# Designing a minibinder against a GGDEF domain

The target comes from a diguanylate cyclase (GGDEF) domain-containing protein of Halanaerobium salsuginis.

Target sequence: MDIDNFKAFNDQYGHQAGDAILRELSSLLKNEIRQQDLVARYGGEEFVIYLNVVDQRILSQILNRLMKKIREMKIKFEDDILQVTVSIGVSINSHGQYGSEQLIKNADTALYIAKGAGRDMVKFYREIS

Starting binder sequence: SHRYRRFPNMPTYDDDGRFTFRALSYEVSEDDDGKYNLKVTILFESPDGLNSVIIIIHFRFEDEAAAEAYAESRDELNQ

Folding the sequences together gives this model.
């Protein structure tokens, strides 16, 4: 199979899509933190740790906005217009409860559930008791 | 509470105490329907590394060109 040009295109496309997603996610998170930070900065000397007290509801809202932006982006490379659906799995690690491999595995489990539940959604990992 | 806890900002300074993030991996795969998929794993960390979130975003491409492109990439075996 000869895919010299295709391989280069596929590698480049993957990186560009990833970079675009990271830029949009960073922008969304900065806006959300900045709004909350208005209250926290009133004291002048305090720092706010947003992630370790993140309300899942707020994070879910941010990620749903990200998904909408990704779907509306219409990823384009040369003559191609790609239509995409997005599924997101999330795991949260407070106070170093999990090692990095387990944290990734937990997020992948949540992603698998999102895909089985119809895709195009966000799922947070929950431990099964 | 958005002011529940603070952390020192000194060792790996984020200008406003904002989270840092990086992409950990990009993976290409085929789903059950033979569609091309891109999976991006993103890590968000507090500066002290004690609090983190993993977000995995899975893109599923719907056109036949993307599926054909994926199949050709697999044959290359350039992982």
């Amino acid at each position: 199979m000869d895919i010299d040009n295709f391989k280069a295109f596929n590698d480049q496309y993957g990186h560009q899509a990833g970079d675009a997603i990271l830029r949009e996610l960073s922008s969304l998170l900065k806006n959300e933190i900045r709004q909350q930070d208005l209250v926290a900065r009133y004291g002048g000397e305090e720092f706010v740790i947003y992630l370790n007290v993140v309300d899942q509801r707020i994070l879910s809202q941010i990620l749903n906005r990200l998904m909408k932006k990704i779907r509306e982006m219409k990823i384009k490379f040369e003559d191609d217009i790609l239509q995409v659906t997005v599924s997101i799995g999330v795991s949260i690690n407070s106070h170093g409860q999990y090692g990095s491999e387990q944290l990734i595995k937990n997020a992948d489990t949540a992603l698998y559930i999102a895909k089985g539940a119809g895709r195009d959604m966000v799922k947070f990992y929950r431990e099964i008791s | 509470s958005h002011r529940y806890r603070r952390f020192p900002n000194m060792p790996t300074y984020d200008d406003d105490g904002r989270f840092t993030f990086r992409a950990l991996s990009y993976e290409v795969s085929e789903d059950d329907d033979g569609k091309y998929n891109l999976k991006v794993t993103i890590l968000f960390e507090s500066p002290d590394g004690l609090n983190s979130v993993i977000i995995i975003i899975h893109f599923r491409f719907e056109d036949e060109a993307a599926a054909e492109a994926y199949a050709e990439s697999r044959d290359e075996l350039n992982q």

The site combines a strand edge with neighboring helices. The binder's fifth strand pairs with the target backbone from T85 to N93. Its side chains alternate between two faces, one toward target L63, I88 and I92, the other toward the target helix spanning L103 to K115. The binder's third and fourth strands meet target L22 to I33.

All structures and binding changes here are computed predictions, not laboratory observations. Each variant is compared with the parent sequence, the best design so far.

## 1. S1K+V53Q+I56Q

S1K+V53Q+I56Q scores far below the parent sequence. Binder V53 normally rests against target I92, and binder I56 against target A107, D108 and L111, while binder S1 has no lasting contact. The variant cannot be placed reliably. Burying two polar amides is the likely problem, though the effects are not separated.

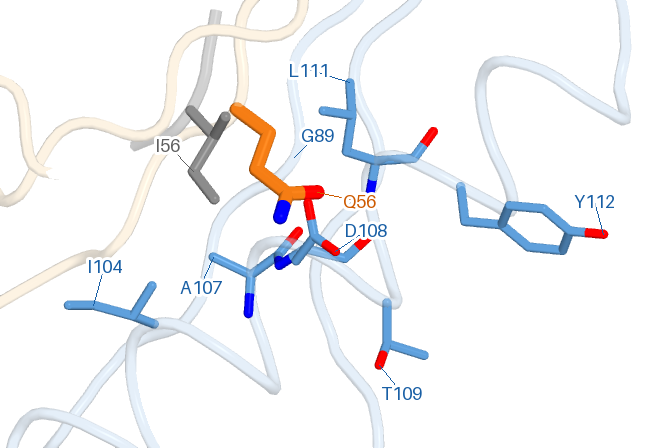
I56Q overlaid on the parent's pose near target A107, D108 and L111, with the old side chain gray, the new one orange and target residues blue. Only one of the repeated predictions is pictured each time, with dashes for its possible hydrogen bonds; the discussion ignores those that don't recur across predictions.

## 2. R5L+V53K+I54Q

R5L+V53K+I54Q is predicted to be very harmful. In the parent, binder I54 fits against target L103, I104 and A107, across the strand from binder V53; binder R5 has no steady partner. No dependable pose emerges, plausibly because both faces of the strand lose a hydrophobic side chain.

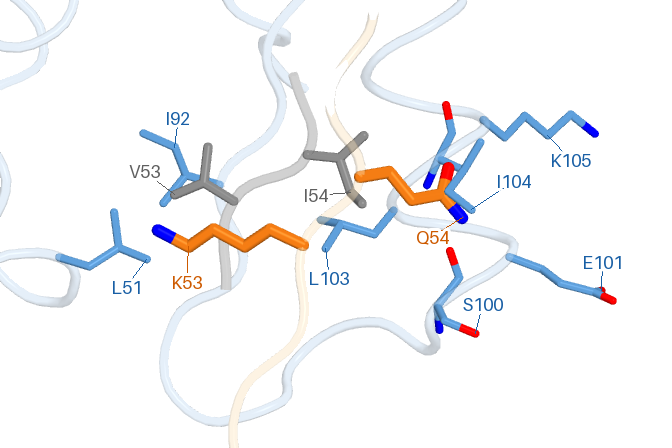
I54Q and V53K overlaid on the parent's pose near target I92, L103 and I104.

## 3. I56N

I56N is predicted to bind worse, and its placement is uncertain. This single mutation shows that binder position 56 matters in itself. Asparagine could still pair through its backbone with target G89, but probably cannot replace isoleucine's nonpolar packing against target A107 and L111.

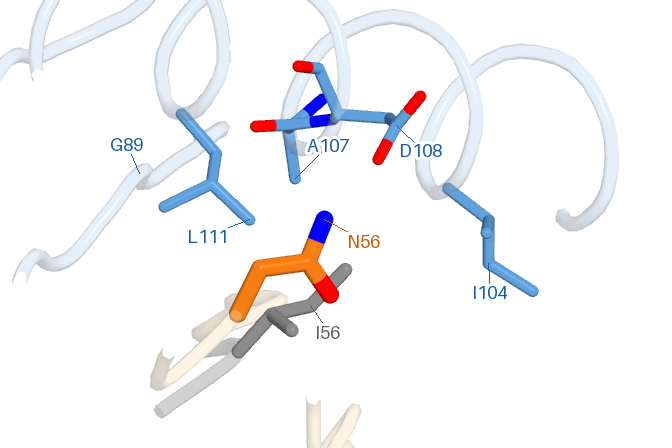
I56N beside target G89, A107, D108 and L111.

## 4. F21M

F21M is predicted to be helpful and joins the parent sequence. Phenylalanine touches target L22 and S26, whereas methionine touches target L25 and S26. The binder shifts, and its F61 leaves target L82. A flexible chain may fit this helix better than a rigid ring.

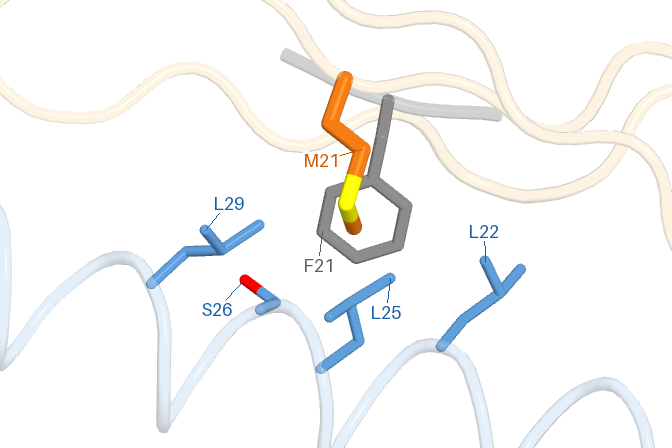
F21M with target L22, L25, S26 and L29.

## 5. S52Q

S52Q scores about level with the parent and is not kept. Glutamine retains the backbone bond to target N93, adds another hydrogen bond to it and touches target L103. The shifted pose also brings binder R18 near target R41, a repulsion that may offset those gains.

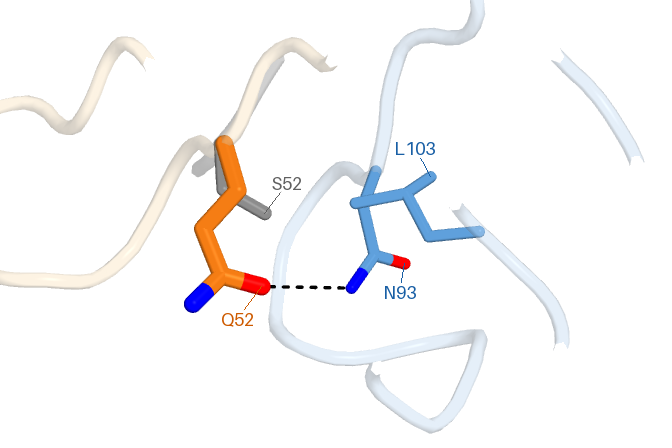
S52Q beside target N93 and L103.

## 6. V53D

V53D is predicted to bind much worse. The binder's valine lies against target V54 and I92, and with aspartate no reliable pose is found. Stripping water from a carboxylate is costly in nonpolar surroundings. A need for hydrophobicity here would also fit the glutamine and lysine variants.

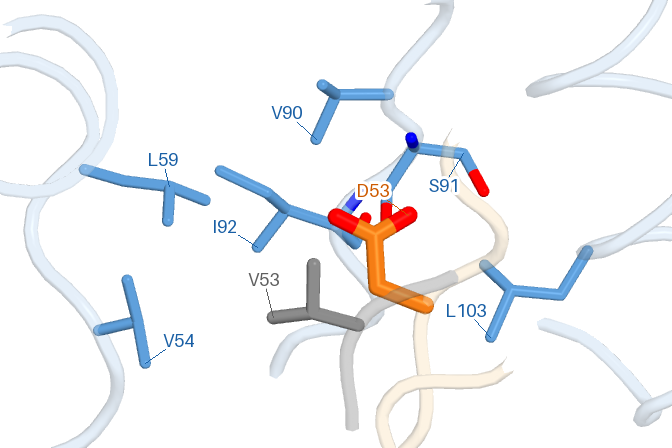
V53D overlaid on the parent's pose among target V54, L59 and I92.

## 7. H58N

H58N scores above the parent sequence and is carried forward. Asparagine preserves the backbone bond to target S87 and the packing against target L111 and K115, and adds a hydrogen bond to that lysine. This bond may explain the gain, although binder F19 also picks up target L51.

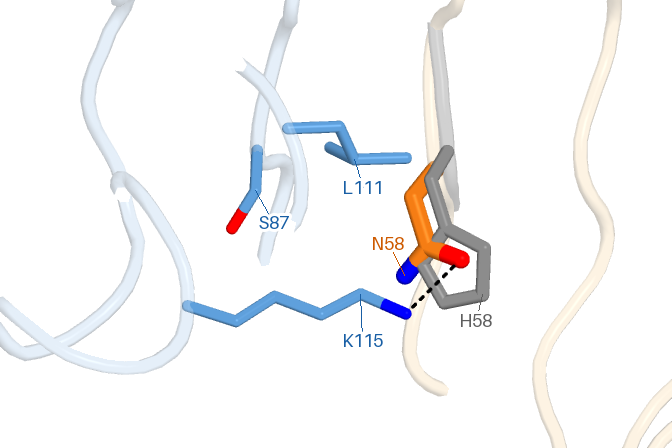
H58N with target S87, L111 and K115.

## 8. D33Y+Y36W+E64V

D33Y+Y36W+E64V is predicted to be harmless but no better, so the parent stays. Binder position 36 touches target F6 with either ring, position 33 loses only a marginal contact with target R119, and position 64 has no steady partner. The pose moves, but the added bulk finds no new partner.

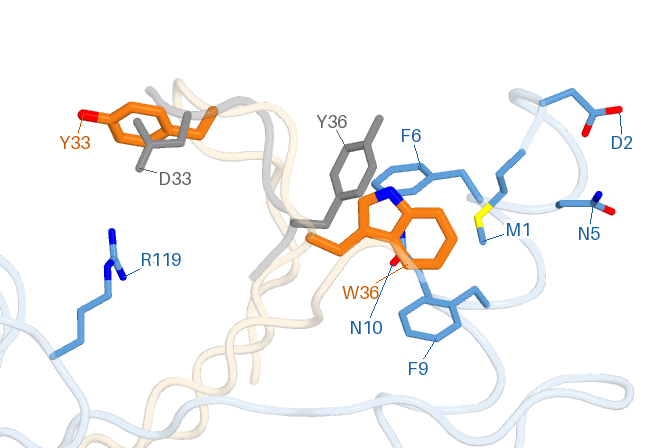
Y36W and D33Y with target F6, N10 and R119.

## 9. R5W+L38N+L50P

R5W+L38N+L50P scores far below the parent, with no trustworthy pose. Binder L50 normally makes backbone hydrogen bonds with target H95 and G96. Proline lacks an amide hydrogen and could disrupt that pairing. Binder R5 and L38 make no steady target contacts, but mutating them might disturb the fold.

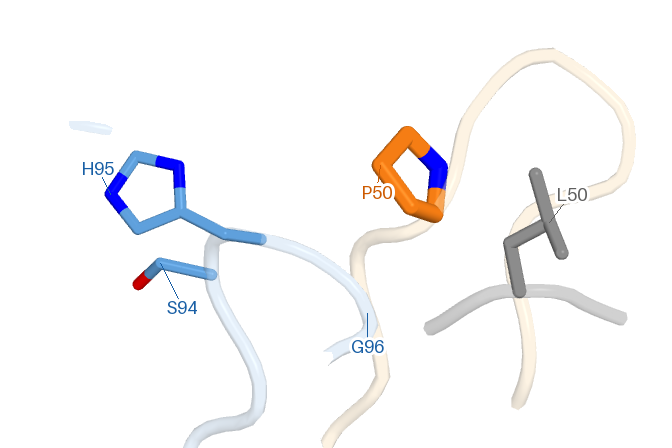
L50P beside target S94, H95 and G96.

## 10. A23I+I54W+I55T

A23I+I54W+I55T is predicted to be strongly harmful, leaving the binding mode unresolved. Tryptophan may be too large for the space by target L103, I104 and A107, and threonine offers target L63 less nonpolar surface. Binder A23 only grazes target L22 in the parent. No single mutation can be blamed.

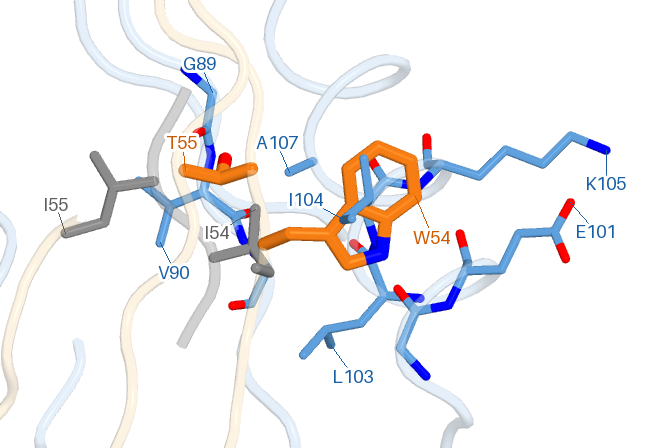
I55T and I54W overlaid on the parent's pose near target V90, L103, I104 and A107.

## 11. F44I

F44I is predicted to bind better and enters the parent sequence. The side chain trades target L29 for target V53, while binder F19 takes up target L29. Binder N51 and E62 gain contacts with target H95 and Q83, respectively. The smaller residue may let its neighbors settle more closely.

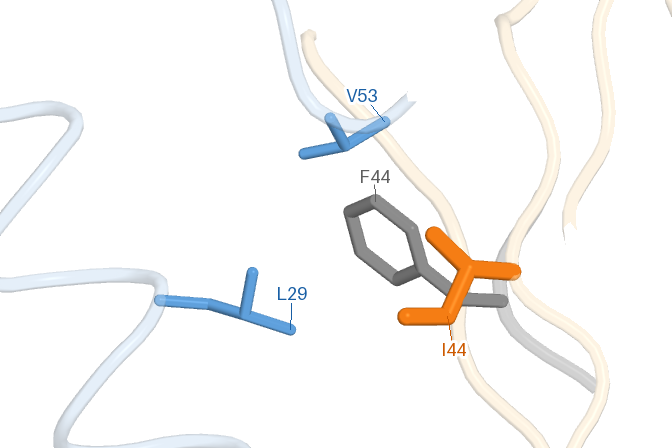
F44I with target L29 and V53.

## 12. D15L

D15L leaves predicted binding about unchanged and is not adopted here. Aspartate touches only target K30; leucine also reaches target S26 and L29, and binder D16 gains a salt bridge to target R34. However, binder F19 loses target L29 and I33, so gains and losses may cancel.

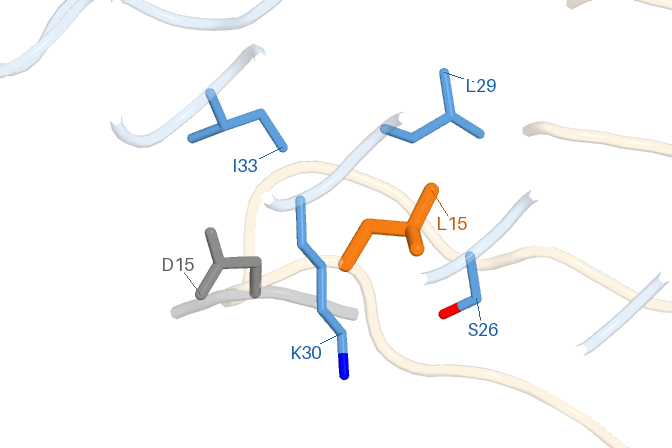
D15L beside target S26, L29, K30 and I33.

## 13. R74L

R74L scores much like the parent, which stays in place. Arginine has no steady partner, while leucine reaches target G18. As the pose shifts, binder L77 gains target D19, but binder M10 and V28 lose contacts. The interface seems rearranged more than improved.

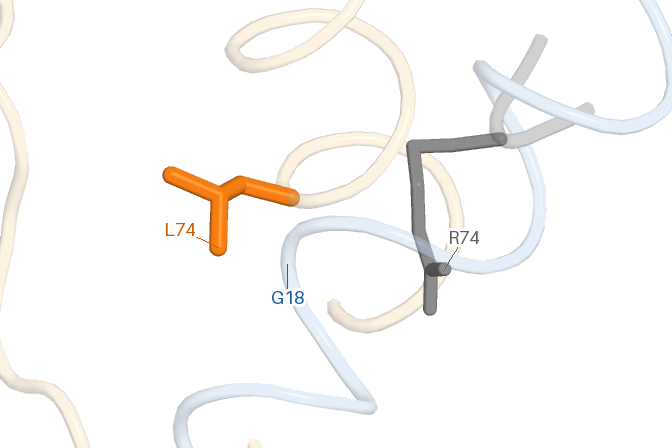
R74L near target G18, with the old binder overlaid on the new pose.

## 14. Y70F

Y70F is predicted to be neutral and is not retained. Tyrosine has no lasting target contact in the parent, and phenylalanine touches target A17. Neither the hydroxyl nor this small contact appears to matter much.

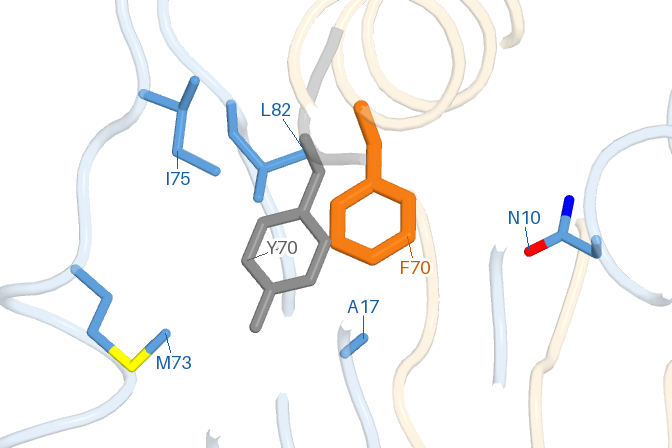
Y70F with target A17, M73, I75 and L82.

## 15. R74K

R74K scores about the same, leaving the parent unchanged. Neither side chain holds a target contact, and the positive charge is conserved. Binder D16 moves near the like-charged target D37 without evident cost.

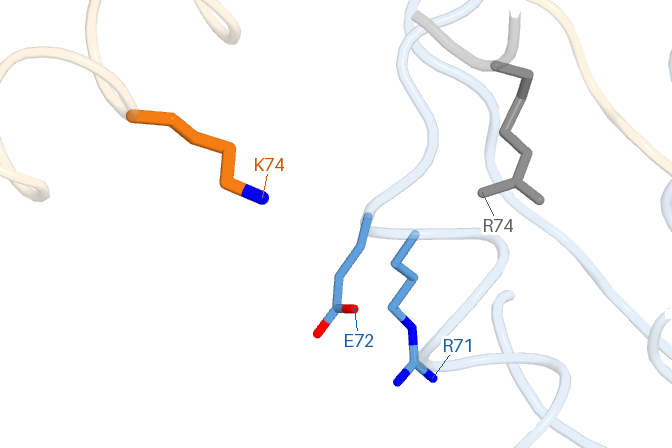
R74K with target R71 and E72, the old binder overlaid on the new pose.

## 16. F19V+N58G+A69F

F19V+N58G+A69F is predicted to be harmful. Valine loses the contacts of binder F19 with target L29, I33, L51 and V53. Glycine keeps the backbone bond to target S87 but gives up target L111 and K115. Either loss could be responsible, and a new contact between binder F69 and target M1 apparently does not compensate.

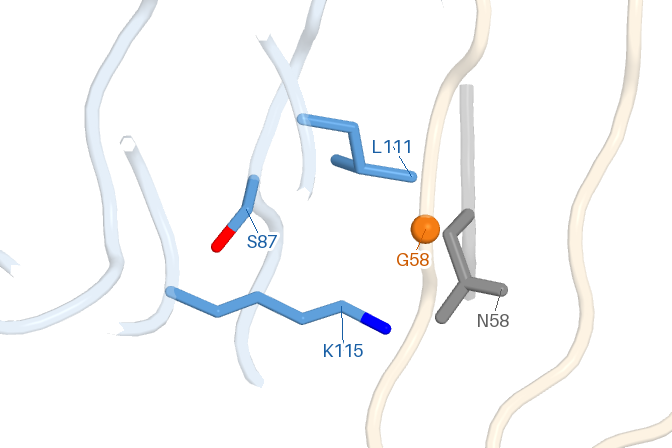
N58G beside target S87, L111 and K115.

## 17. Y26L+K39E+S73L

Y26L+K39E+S73L scores on a par with the parent and is set aside. Binder position 26 exchanges target G14 and H15 for G18 and L22, and binder L73 reaches target I21. Reversing the charge at binder position 39 replaces a salt bridge to target D108 with one to target K115. Having both charges nearby may soften the reversal.

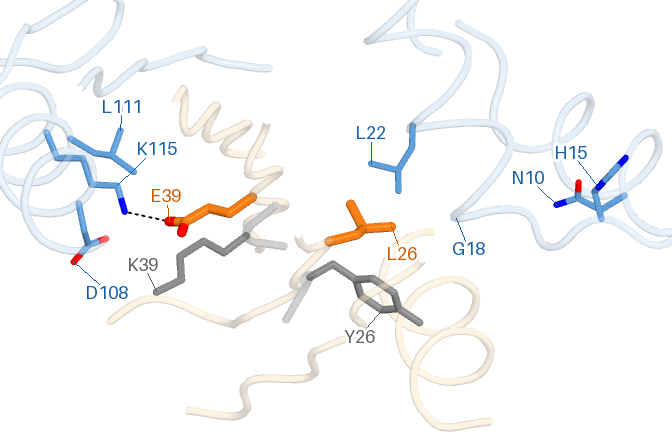
Y26L and K39E with target H15, G18, L22, D108 and K115.

## 18. D15L+V40L+R74L

D15L+V40L+R74L is predicted to bind better and becomes the parent sequence. Binder L15 again spreads from target K30 to S26 and L29, binder L74 meets target G18, and binder L40 just brushes target L22. In the shifted pose, binder Y13 hydrogen-bonds to target D19, and binder D16 pairs with target R34.

D15L and R74L are each neutral on the same parent, and V40L is never tested alone. The gain could therefore come from V40L or from the combination.

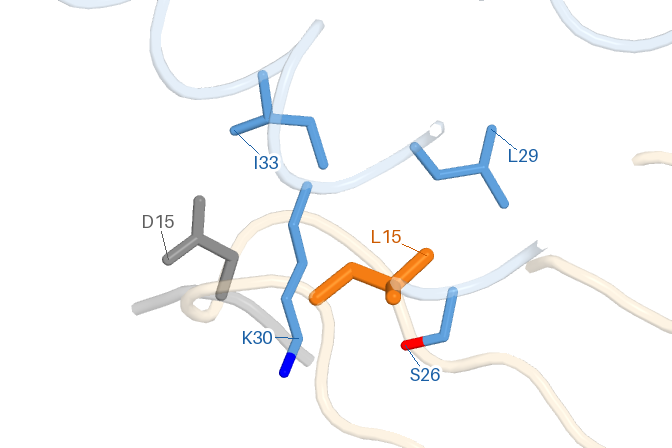
D15L with target S26, L29, K30 and I33.

## The resulting design

The best design carries D15L+F21M+V40L+F44I+H58N+R74L and is predicted to bind far better than the start, with a confidently modelled interface.

Final binder sequence: SHRYRRFPNMPTYDLDGRFTMRALSYEVSEDDDGKYNLKLTILIESPDGLNSVIIIINFRFEDEAAAEAYAESLDELNQ

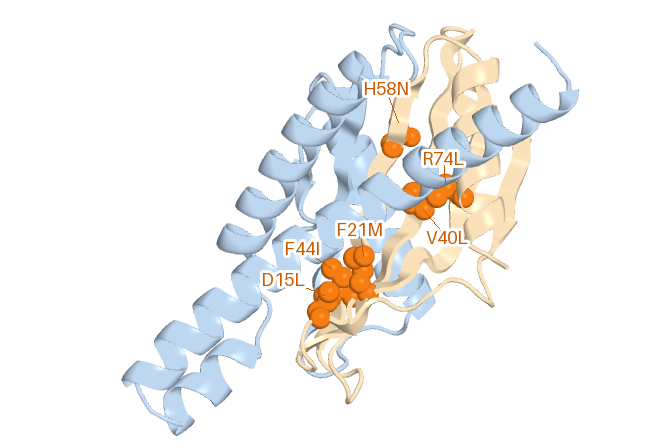
The final complex, with the target pale blue, the binder pale orange and side chains that differ from the start as orange spheres.

## What this target wants from a binder

The predictions favor a strand paired along target T85 to N93, with a center of branched hydrophobic residues: valine at binder position 53 and isoleucines at 54 to 57. Asparagine suits binder position 58, where it can hydrogen-bond to target K115.

Beside that strand, they favor methionine at binder position 21 and isoleucine at 44 over phenylalanine, along with leucines at 15, 40 and 74 as a set. Binder F19 and L50 are best kept, although that evidence comes from combined mutations.

The clearest things to avoid are charged or polar residues at binder positions 53 and 56. Polar residues at 54 or 55, a bulky ring at 54, proline at 50 and glycine at 58 are also suspect.